Biochemist: The target is a bacterial variant SH3 domain protein: MKTWKAITSHTTAYKNPIQLSKGEIVKLGNLAPEENWKDWIWAENDNQLGGWVPVQIIENLEDGKQALILENYSAKELDITKDELVIKIKSLNGWSWVRKISNNDEGWLPDEVLEIDINI

The starting binder is a nanobody, numbered sequentially along its chain: QLQLVESGGGLVQAGGSMRLSCAASGSISGYLMGWHRQAPGKQRELVAAIYDDYTLYDDSVKGRFTISRDNTKNTVYLQMNSLKVEDTAVYYCARGFGPAFSFEYWGQGTQVTVSS

Folding the sequences together gives this model.
């Protein structure tokens, strides 16, 4: 697996990110308004917790207001400081779900805060 | 480039009220907007966010602060009531999106100082 390095710090702004389970039904909000954000959609669970989800993990229901969640998902972002090392697990829509090498903590980071670590 | 300019900060007595404004140079309609604050020696923290009709508040400000927006003026507001000394910070307006309220555009900040 390739190792990636944080080139700047990232600190999560939100302490209670939405958590979704495969098979859950969620209420949809609007797509993100920018063209390059169209692949993120607002979703709310039954506990009135909202967050952005990638459109790849939902199946819209016939009413156009709800969706089926196709895989377990967390909107958790990862706290990271410059020069910390991570492994990318998956990438969607300009963001990557990563694991810190130092402590195995996981979460989303924007792709622009990472560069491939060329140290062998 | 989107520019965000905060105003309305200043000195206020504990228990008082203050209203912050954030003027955007472009559209805020349909975007996630938020207010963050940074106290001396602390990390920046989200205070409140608004997306469409959805609002979110840090527990430390629930019931005291209200975020709102006027899309026709491209302006976001933070009404702060029952202010406490621990609310003293630089307050930043931000616009963003992402899995957990990621913010890409930031204002320069406005100082709020709450005196006892």
């Amino acid at each position: 697996m390739k190792t990636w390095k944080a080139i700047t710090s990232h600190t999560t702004a939100y302490k209670n990110p939405i958590q979704l389970s495969k098979g859950e039904i969620v209420k949809l909000g609007n797509l993100a308004p920018e063209e390059n954000w169209k692949d993120w959609i607002w979703a709310e669970n039954d506990n009135q917790l909202g967050g952005w989800v990638p459109v790849q993990i939902i199946e819209n229901l016939e009413d156009g207001k709800q969706a089926l969640i196709l895989e377990n998902y967390s909107a958790k972002e990862l706290d990271i400081t410059k020069d910390e090392l991570v492994i990318k697990i998956k990438s969607l829509n300009g963001w990557s779900w990563v694991r810190k090498i130092s402590n195995n903590d996981e979460g989303w980071l924007p792709d622009e805060v990472l560069e491939i670590d060329i140290n062998i | 480039q989107l520019q965000l300019v905060e105003s309305g900060g200043g000195l206020v007595q504990a228990g008082g009220s203050m209203r912050l404004s954030c003027a955007a140079s472009g559209s805020i309609s349909g975007y996630l907007m938020g207010w963050h604050r940074q106290a001396p020696g602390k990390q920046r923290e989200l205070v409140a966010a608004i997306y469409d009709d959805y609002t979110l508040y840090d527990d430390s400000v629930k019931g005291r602060f209200t975020i709102s927006r006027d899309n026709t003026k491209n302006t976001v507001y933070l009404q702060m009531n029952s202010l406490k000394v621990e609310d003293t910070a630089v307050y930043y307006c931000a616009r963003g999106f992402g899995p957990a309220f990621s913010f890409e555009y930031w204002g320069q900040g406005t100082q709020v100082t709450v005196s006892s």

Structural biologist: All structures and outcomes here are computed predictions, so experiments might show something different.

Biochemist: Is Glu104→Tyr in the binder's CDR3 loop a good or bad idea for binding?

Structural biologist: Neither, really. Predicted binding holds steady, so the starting design remains the running best. The mutation removes a negative charge near target Glu112, and the ring meets target His10 and Trp37. Binder Ser102 and Phe103 lose their packing, which may offset that.

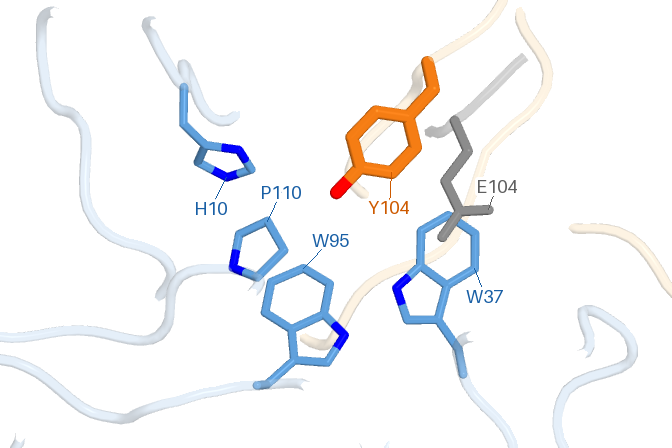
Glu104→Tyr is shown with the old side chain gray, the new one orange, and target His10, Trp37, Trp95 and Pro110 blue. Throughout, dashed lines are the polar contacts of just the one model drawn; only those that persist from model to model count as bonds in the text.

Biochemist: Does Tyr51→Arg in CDR2 push affinity up or down?

Structural biologist: Down, by prediction. Tyrosine lies against target Trp42 and Trp52 and hydrogen-bonds to the backbone of target Asn30. The arginine variant cannot be placed reliably, but a flexible, charged chain probably suits this aromatic patch poorly.

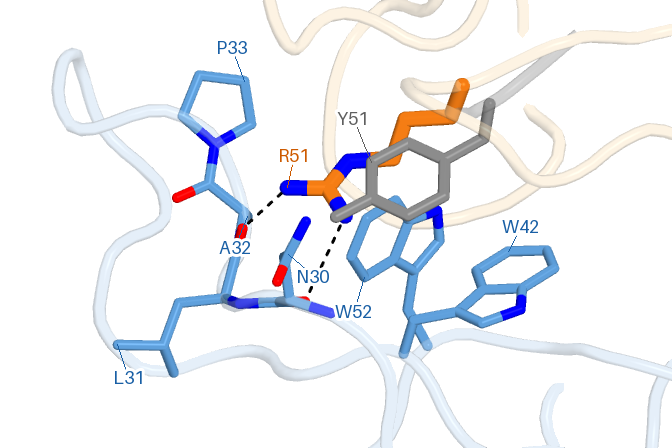
Tyr51→Arg is shown with target Asn30, Trp42 and Trp52.

Biochemist: With Tyr54→Trp, Ala100→Ser and Glu104→Tyr together, does the binder gain or lose affinity?

Structural biologist: It gains a great deal of predicted affinity and becomes the running best. In CDR2, Trp54 keeps tyrosine's contacts with target Trp42, Glu44 and Gly50, adds Leu49, and shifts its hydrogen bond from the backbone of Gly50 to that of Gln48. In CDR3, Ser100 hydrogen-bonds to target Ala75 and Glu77, where alanine only packed, and Tyr104 meets target Trp37. Tyr104 made little difference alone, but this step cannot apportion the credit.

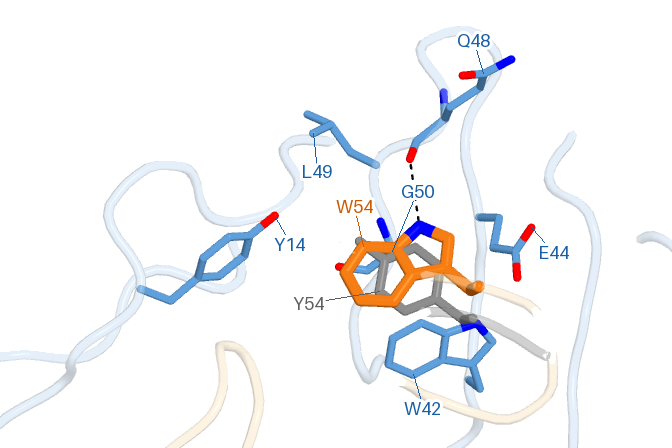
Tyr54→Trp is shown with target Trp42, Glu44, Gln48, Leu49 and Gly50.

Biochemist: Is Ser100→His predicted to improve on the running best?

Structural biologist: Yes, an improvement, and it carries forward. Serine sat by target Pro17, Ala75 and Glu77. Histidine nestles among target Trp40, Tyr73, Trp95 and Trp108, hydrogen-bonds to Tyr73 and Glu77, and pairs backbone to backbone with target Trp52. A polar ring seems to fill this aromatic pocket while satisfying its polar groups. Binder Asp53 also gains a salt bridge to target Lys27.

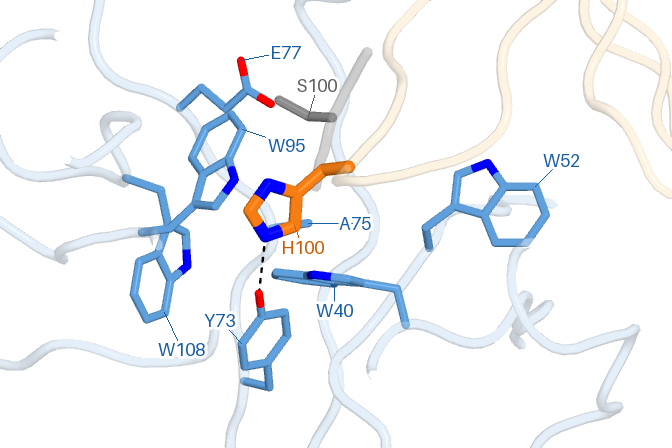
Ser100→His is shown with target Trp40, Tyr73, Glu77, Trp95 and Trp108.

Biochemist: How do Leu32→Phe, Gly98→Lys and His100→Pro together alter the interaction?

Structural biologist: The predicted interaction is greatly diminished, with no dependable bound arrangement. Previously, Leu32 in CDR1 touched target Trp42, Gly98 grazed target Trp52, and His100 filled the pocket. Proline cannot donate histidine's hydrogen bonds, and the other replacements may crowd the interface, but their effects cannot be separated.

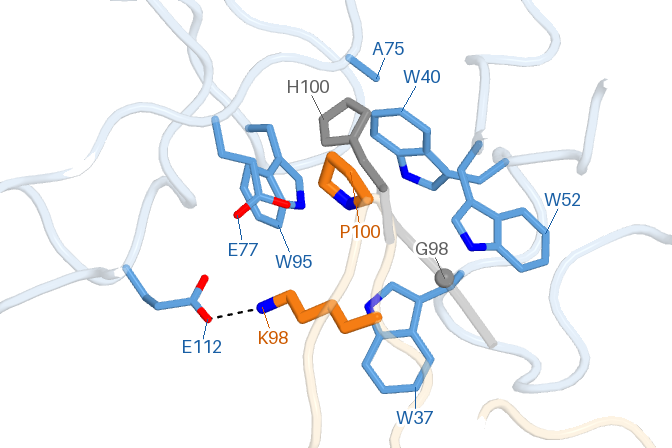
His100→Pro and Gly98→Lys are shown with target Trp37, Trp40, Trp52, Glu77 and Trp95.

Biochemist: His100→Leu: good idea or bad?

Structural biologist: Bad idea; predicted binding drops. Leucine still contacts the pocket's tryptophans and keeps the backbone bond to target Trp52, but loses the hydrogen bonds to target Tyr73 and Glu77. Hydrophobic filling apparently does only part of the job.

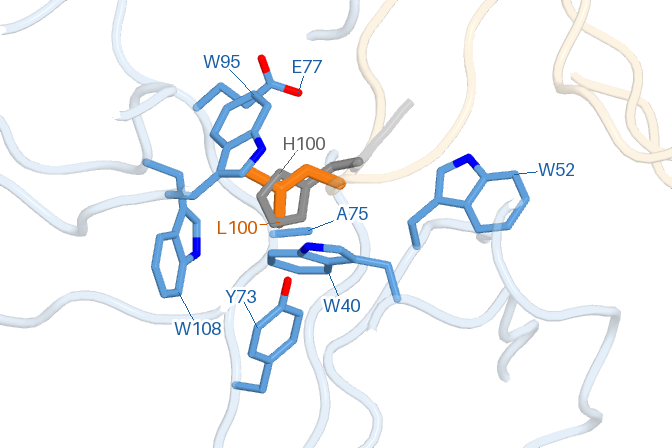
His100→Leu is shown with target Trp40, Tyr73, Glu77, Trp95 and Trp108.

Biochemist: Does Arg95→Ser, at the base of CDR3, move affinity up or down?

Structural biologist: Up in the prediction, giving a new running best. Arginine's salt bridge to target Glu34 disappears, and serine makes no lasting contact, but binder Tyr105 now rests against that glutamate and hydrogen-bonds to it. The smaller residue may make room for this exchange.

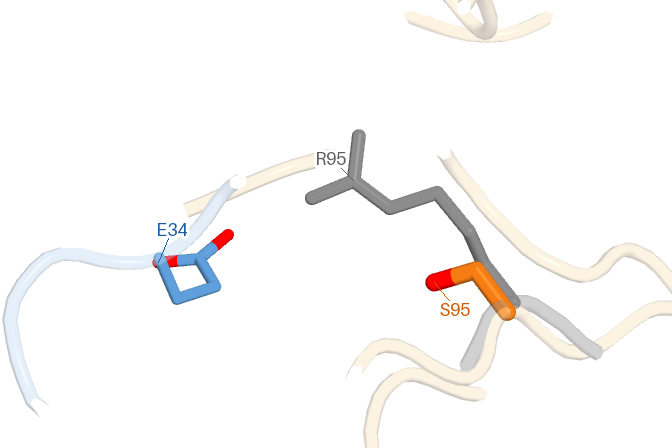
Arg95→Ser is shown with target Glu34.

Biochemist: Does the Tyr31→Leu variant gain or lose affinity?

Structural biologist: It loses predicted affinity. This CDR1 position still touches target Pro33, but the hydrogen bond to target Glu34 is gone, as is binder Tyr105's packing there. Tyrosine's hydroxyl probably helps organize that patch.

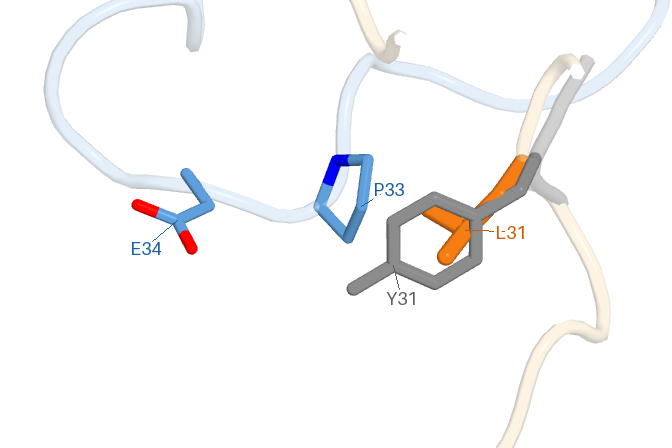
Tyr31→Leu is shown with target Pro33 and Glu34.

Biochemist: Is Gly96→Lys in CDR3 expected to be an improvement?

Structural biologist: No, a step backward. Lysine leans on target Trp52, which glycine only brushed, but binder His100 loses its backbone hydrogen bonds to target Trp52 and Glu77. The added bulk may nudge the loop out of position.

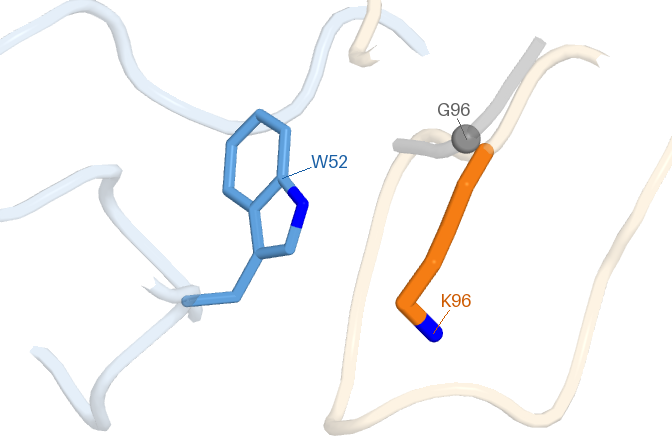
Gly96→Lys is shown with target Trp52.

Biochemist: How does Tyr51→Leu alter the interaction?

Structural biologist: The modelled interaction is diminished. Leucine preserves packing against target Trp42 and Trp52, but gives up the contact with target Gly29 and the hydrogen bond to Asn30. Covering the tryptophans seems insufficient.

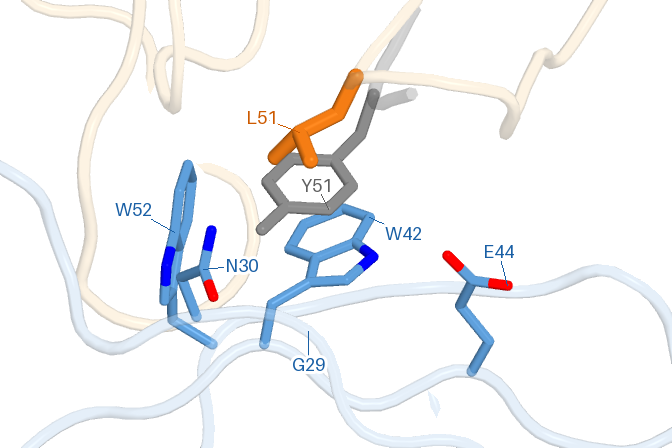
Tyr51→Leu is shown with target Gly29, Asn30, Trp42 and Trp52.

Biochemist: Are Phe97→Gly, Gly98→Met and Pro99→Phe together a good or bad idea?

Structural biologist: Bad idea; predicted binding falls sharply, and the new contacts are uncertain. Phe97 lay against target Pro33, Glu34 and Trp37, and Pro99 against target Trp37, Trp40 and Trp95, with Gly98 making only glancing contact. Moving a glycine and removing a proline could reshape CDR3, though no single mutation can be blamed.

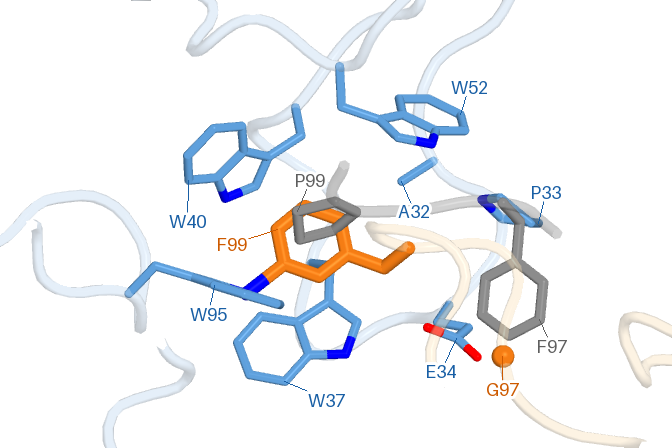
Pro99→Phe and Phe97→Gly are shown with target Pro33, Glu34, Trp37, Trp40 and Trp95.

Biochemist: Do Gly30→Ile, Trp54→Tyr and Pro99→Phe push affinity up or down?

Structural biologist: Far down, by prediction, with no trustworthy placement. Gly30 in CDR1 hardly touched the target, whereas Trp54 and Pro99 were well packed. The starting design accommodates Tyr54, and Pro99→Phe recurs from the previous step, so losing proline is a plausible but unproven cause.

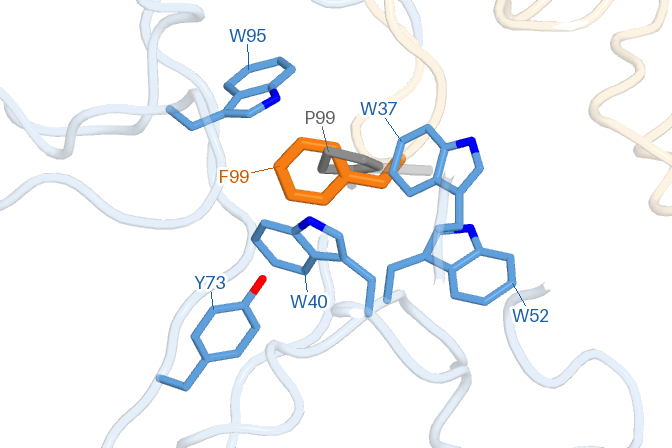
Pro99→Phe is shown with target Trp37, Trp40 and Trp95.

Biochemist: Does Asp53→Gln in CDR2 gain or lose affinity?

Structural biologist: Neither gain nor loss is predicted, so aspartate stays. Glutamine finds no stable partner. It gives up the salt bridge to target Lys27 but also removes a like charge near target Glu44, and those effects may cancel.

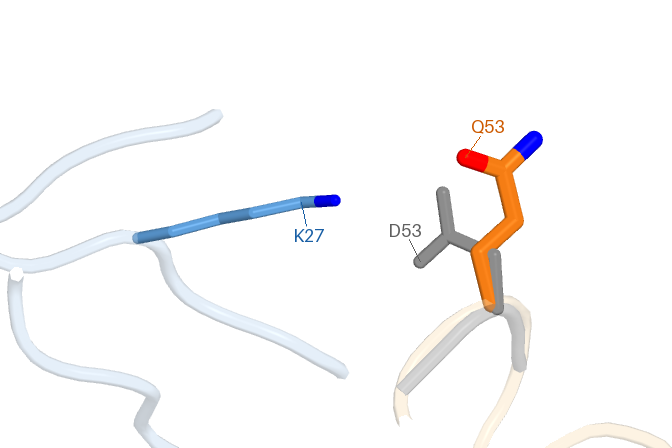
Asp53→Gln is shown with target Lys27.

Biochemist: Is Tyr51→Phe predicted to beat the running best?

Structural biologist: No, it falls behind. The ring keeps its contacts with target Gly29, Trp42 and Trp52, losing just the hydrogen bond to the Asn30 backbone. Together with the leucine and arginine results, this suggests that the position needs both ring and hydroxyl.

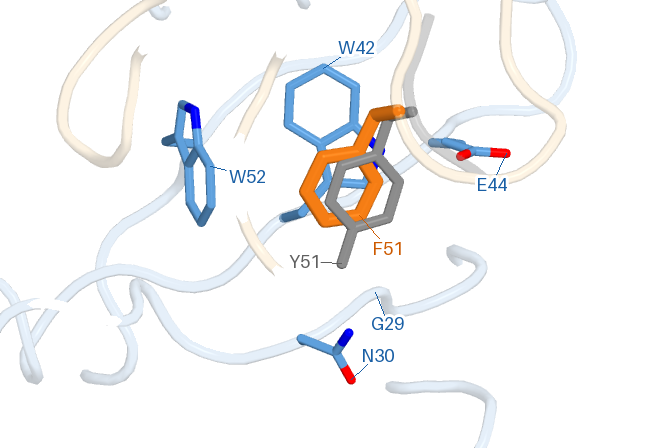
Tyr51→Phe is shown with target Gly29, Asn30, Trp42 and Trp52.

Biochemist: What does Phe97→Arg do to the interaction?

Structural biologist: It greatly weakens the computed interaction. Phenylalanine covered target Pro33, Glu34 and Trp37; arginine only skims the latter two, despite the glutamate's opposite charge. Binder His100 also loses contact with target Trp40 and its backbone bond to Trp52, so the phenyl ring probably helps seat the loop.

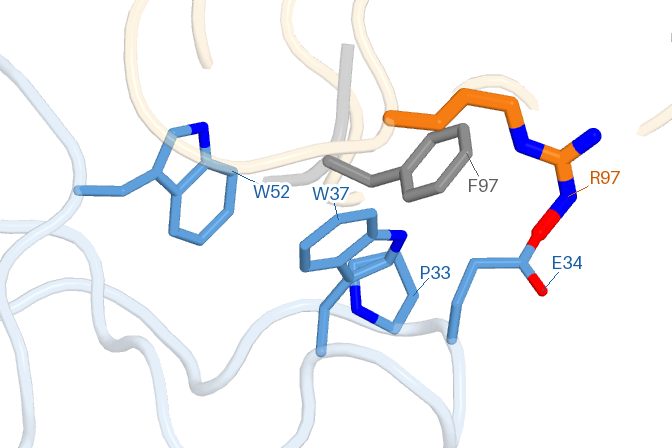
Phe97→Arg is shown with target Pro33, Glu34, Trp37 and Trp52.

Biochemist: Tyr104→Ile: good or bad for binding?

Structural biologist: Neither; predicted binding is about the same, and tyrosine stays. Isoleucine loses the contact with target Trp37 and finds no steady replacement. With glutamate also comparable earlier, this position appears tolerant.

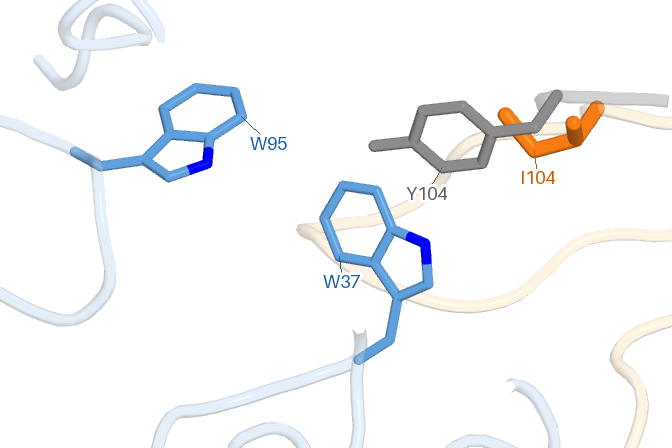
Tyr104→Ile is shown with target Trp37 and Trp95.

Biochemist: Does Leu32→Tyr send affinity up or down?

Structural biologist: Steeply down, in the prediction. Leucine touched target Trp42 and Trp52, while tyrosine keeps only Trp52. Binder His100 also loses hydrogen bonds to target Trp52 and Tyr73, suggesting that the larger side chain disturbs how CDR3 sits.

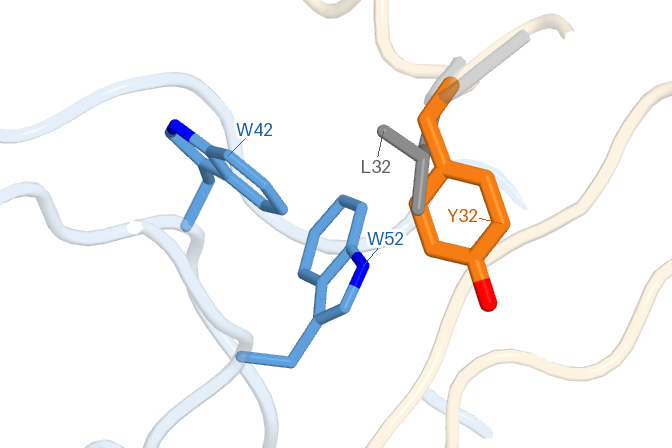
Leu32→Tyr is shown with target Trp42 and Trp52.

Biochemist: Does the Gly30→Leu variant gain or lose affinity?

Structural biologist: Neither, as modelled, so glycine stays. Leucine settles against target Asn30 and Pro33, which glycine scarcely reached. The contacts don't explain why this brings no benefit.

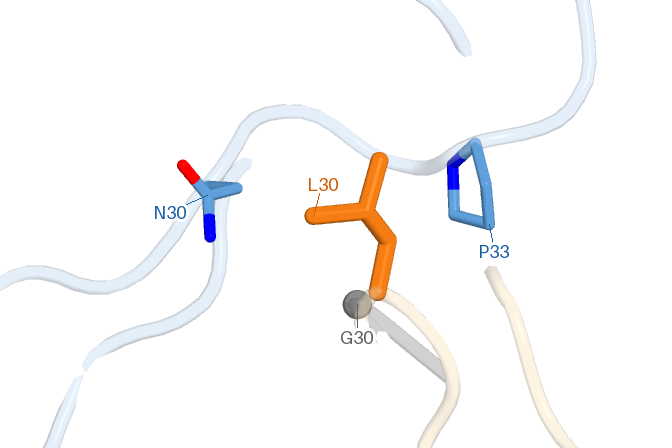
Gly30→Leu is shown with target Asn30 and Pro33.

Biochemist: Which design is best overall?

Structural biologist: The one carrying Tyr54→Trp, Arg95→Ser, Ala100→His and Glu104→Tyr. It is predicted to bind far better than the start, with moderate confidence in its interface.

Its sequence is: QLQLVESGGGLVQAGGSMRLSCAASGSISGYLMGWHRQAPGKQRELVAAIYDDWTLYDDSVKGRFTISRDNTKNTVYLQMNSLKVEDTAVYYCASGFGPHFSFYYWGQGTQVTVSS

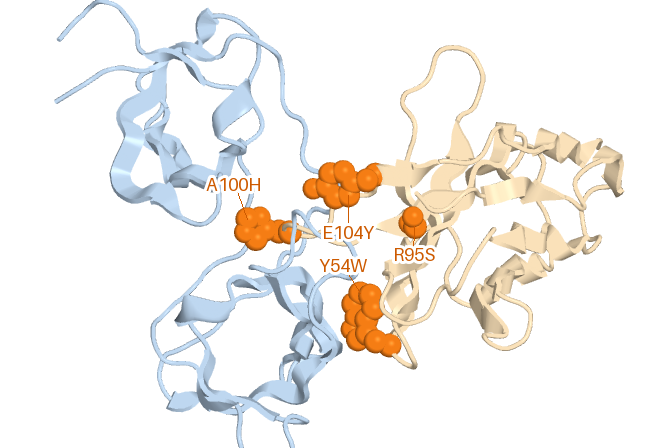
The final complex is shown with the target pale blue, the binder pale orange, and side chains that differ from the start as orange spheres.

Biochemist: What does this target want from a binder?

Structural biologist: The predictions favor close packing on its tryptophans combined with well-placed hydrogen bonds. Binder His100 supplies a polar ring for the aromatic pocket, while binder Tyr51 and Tyr31 offer hydroxyls to target Asn30 and Glu34, respectively. The binder's Phe97 and moderately sized Leu32 provide hydrophobic support. Its Trp54 and Pro99 also pack well, though neither is assessed alone, and serine is preferred over arginine at 95.

On the binder, the predictions argue against stripping hydrogen-bonding groups from 31, 51 or 100, putting arginine at 51 or 97, and adding bulk at 32 or 96. Positions 30, 53 and 104 look more forgiving. An extra contact seems worth little if it unseats His100.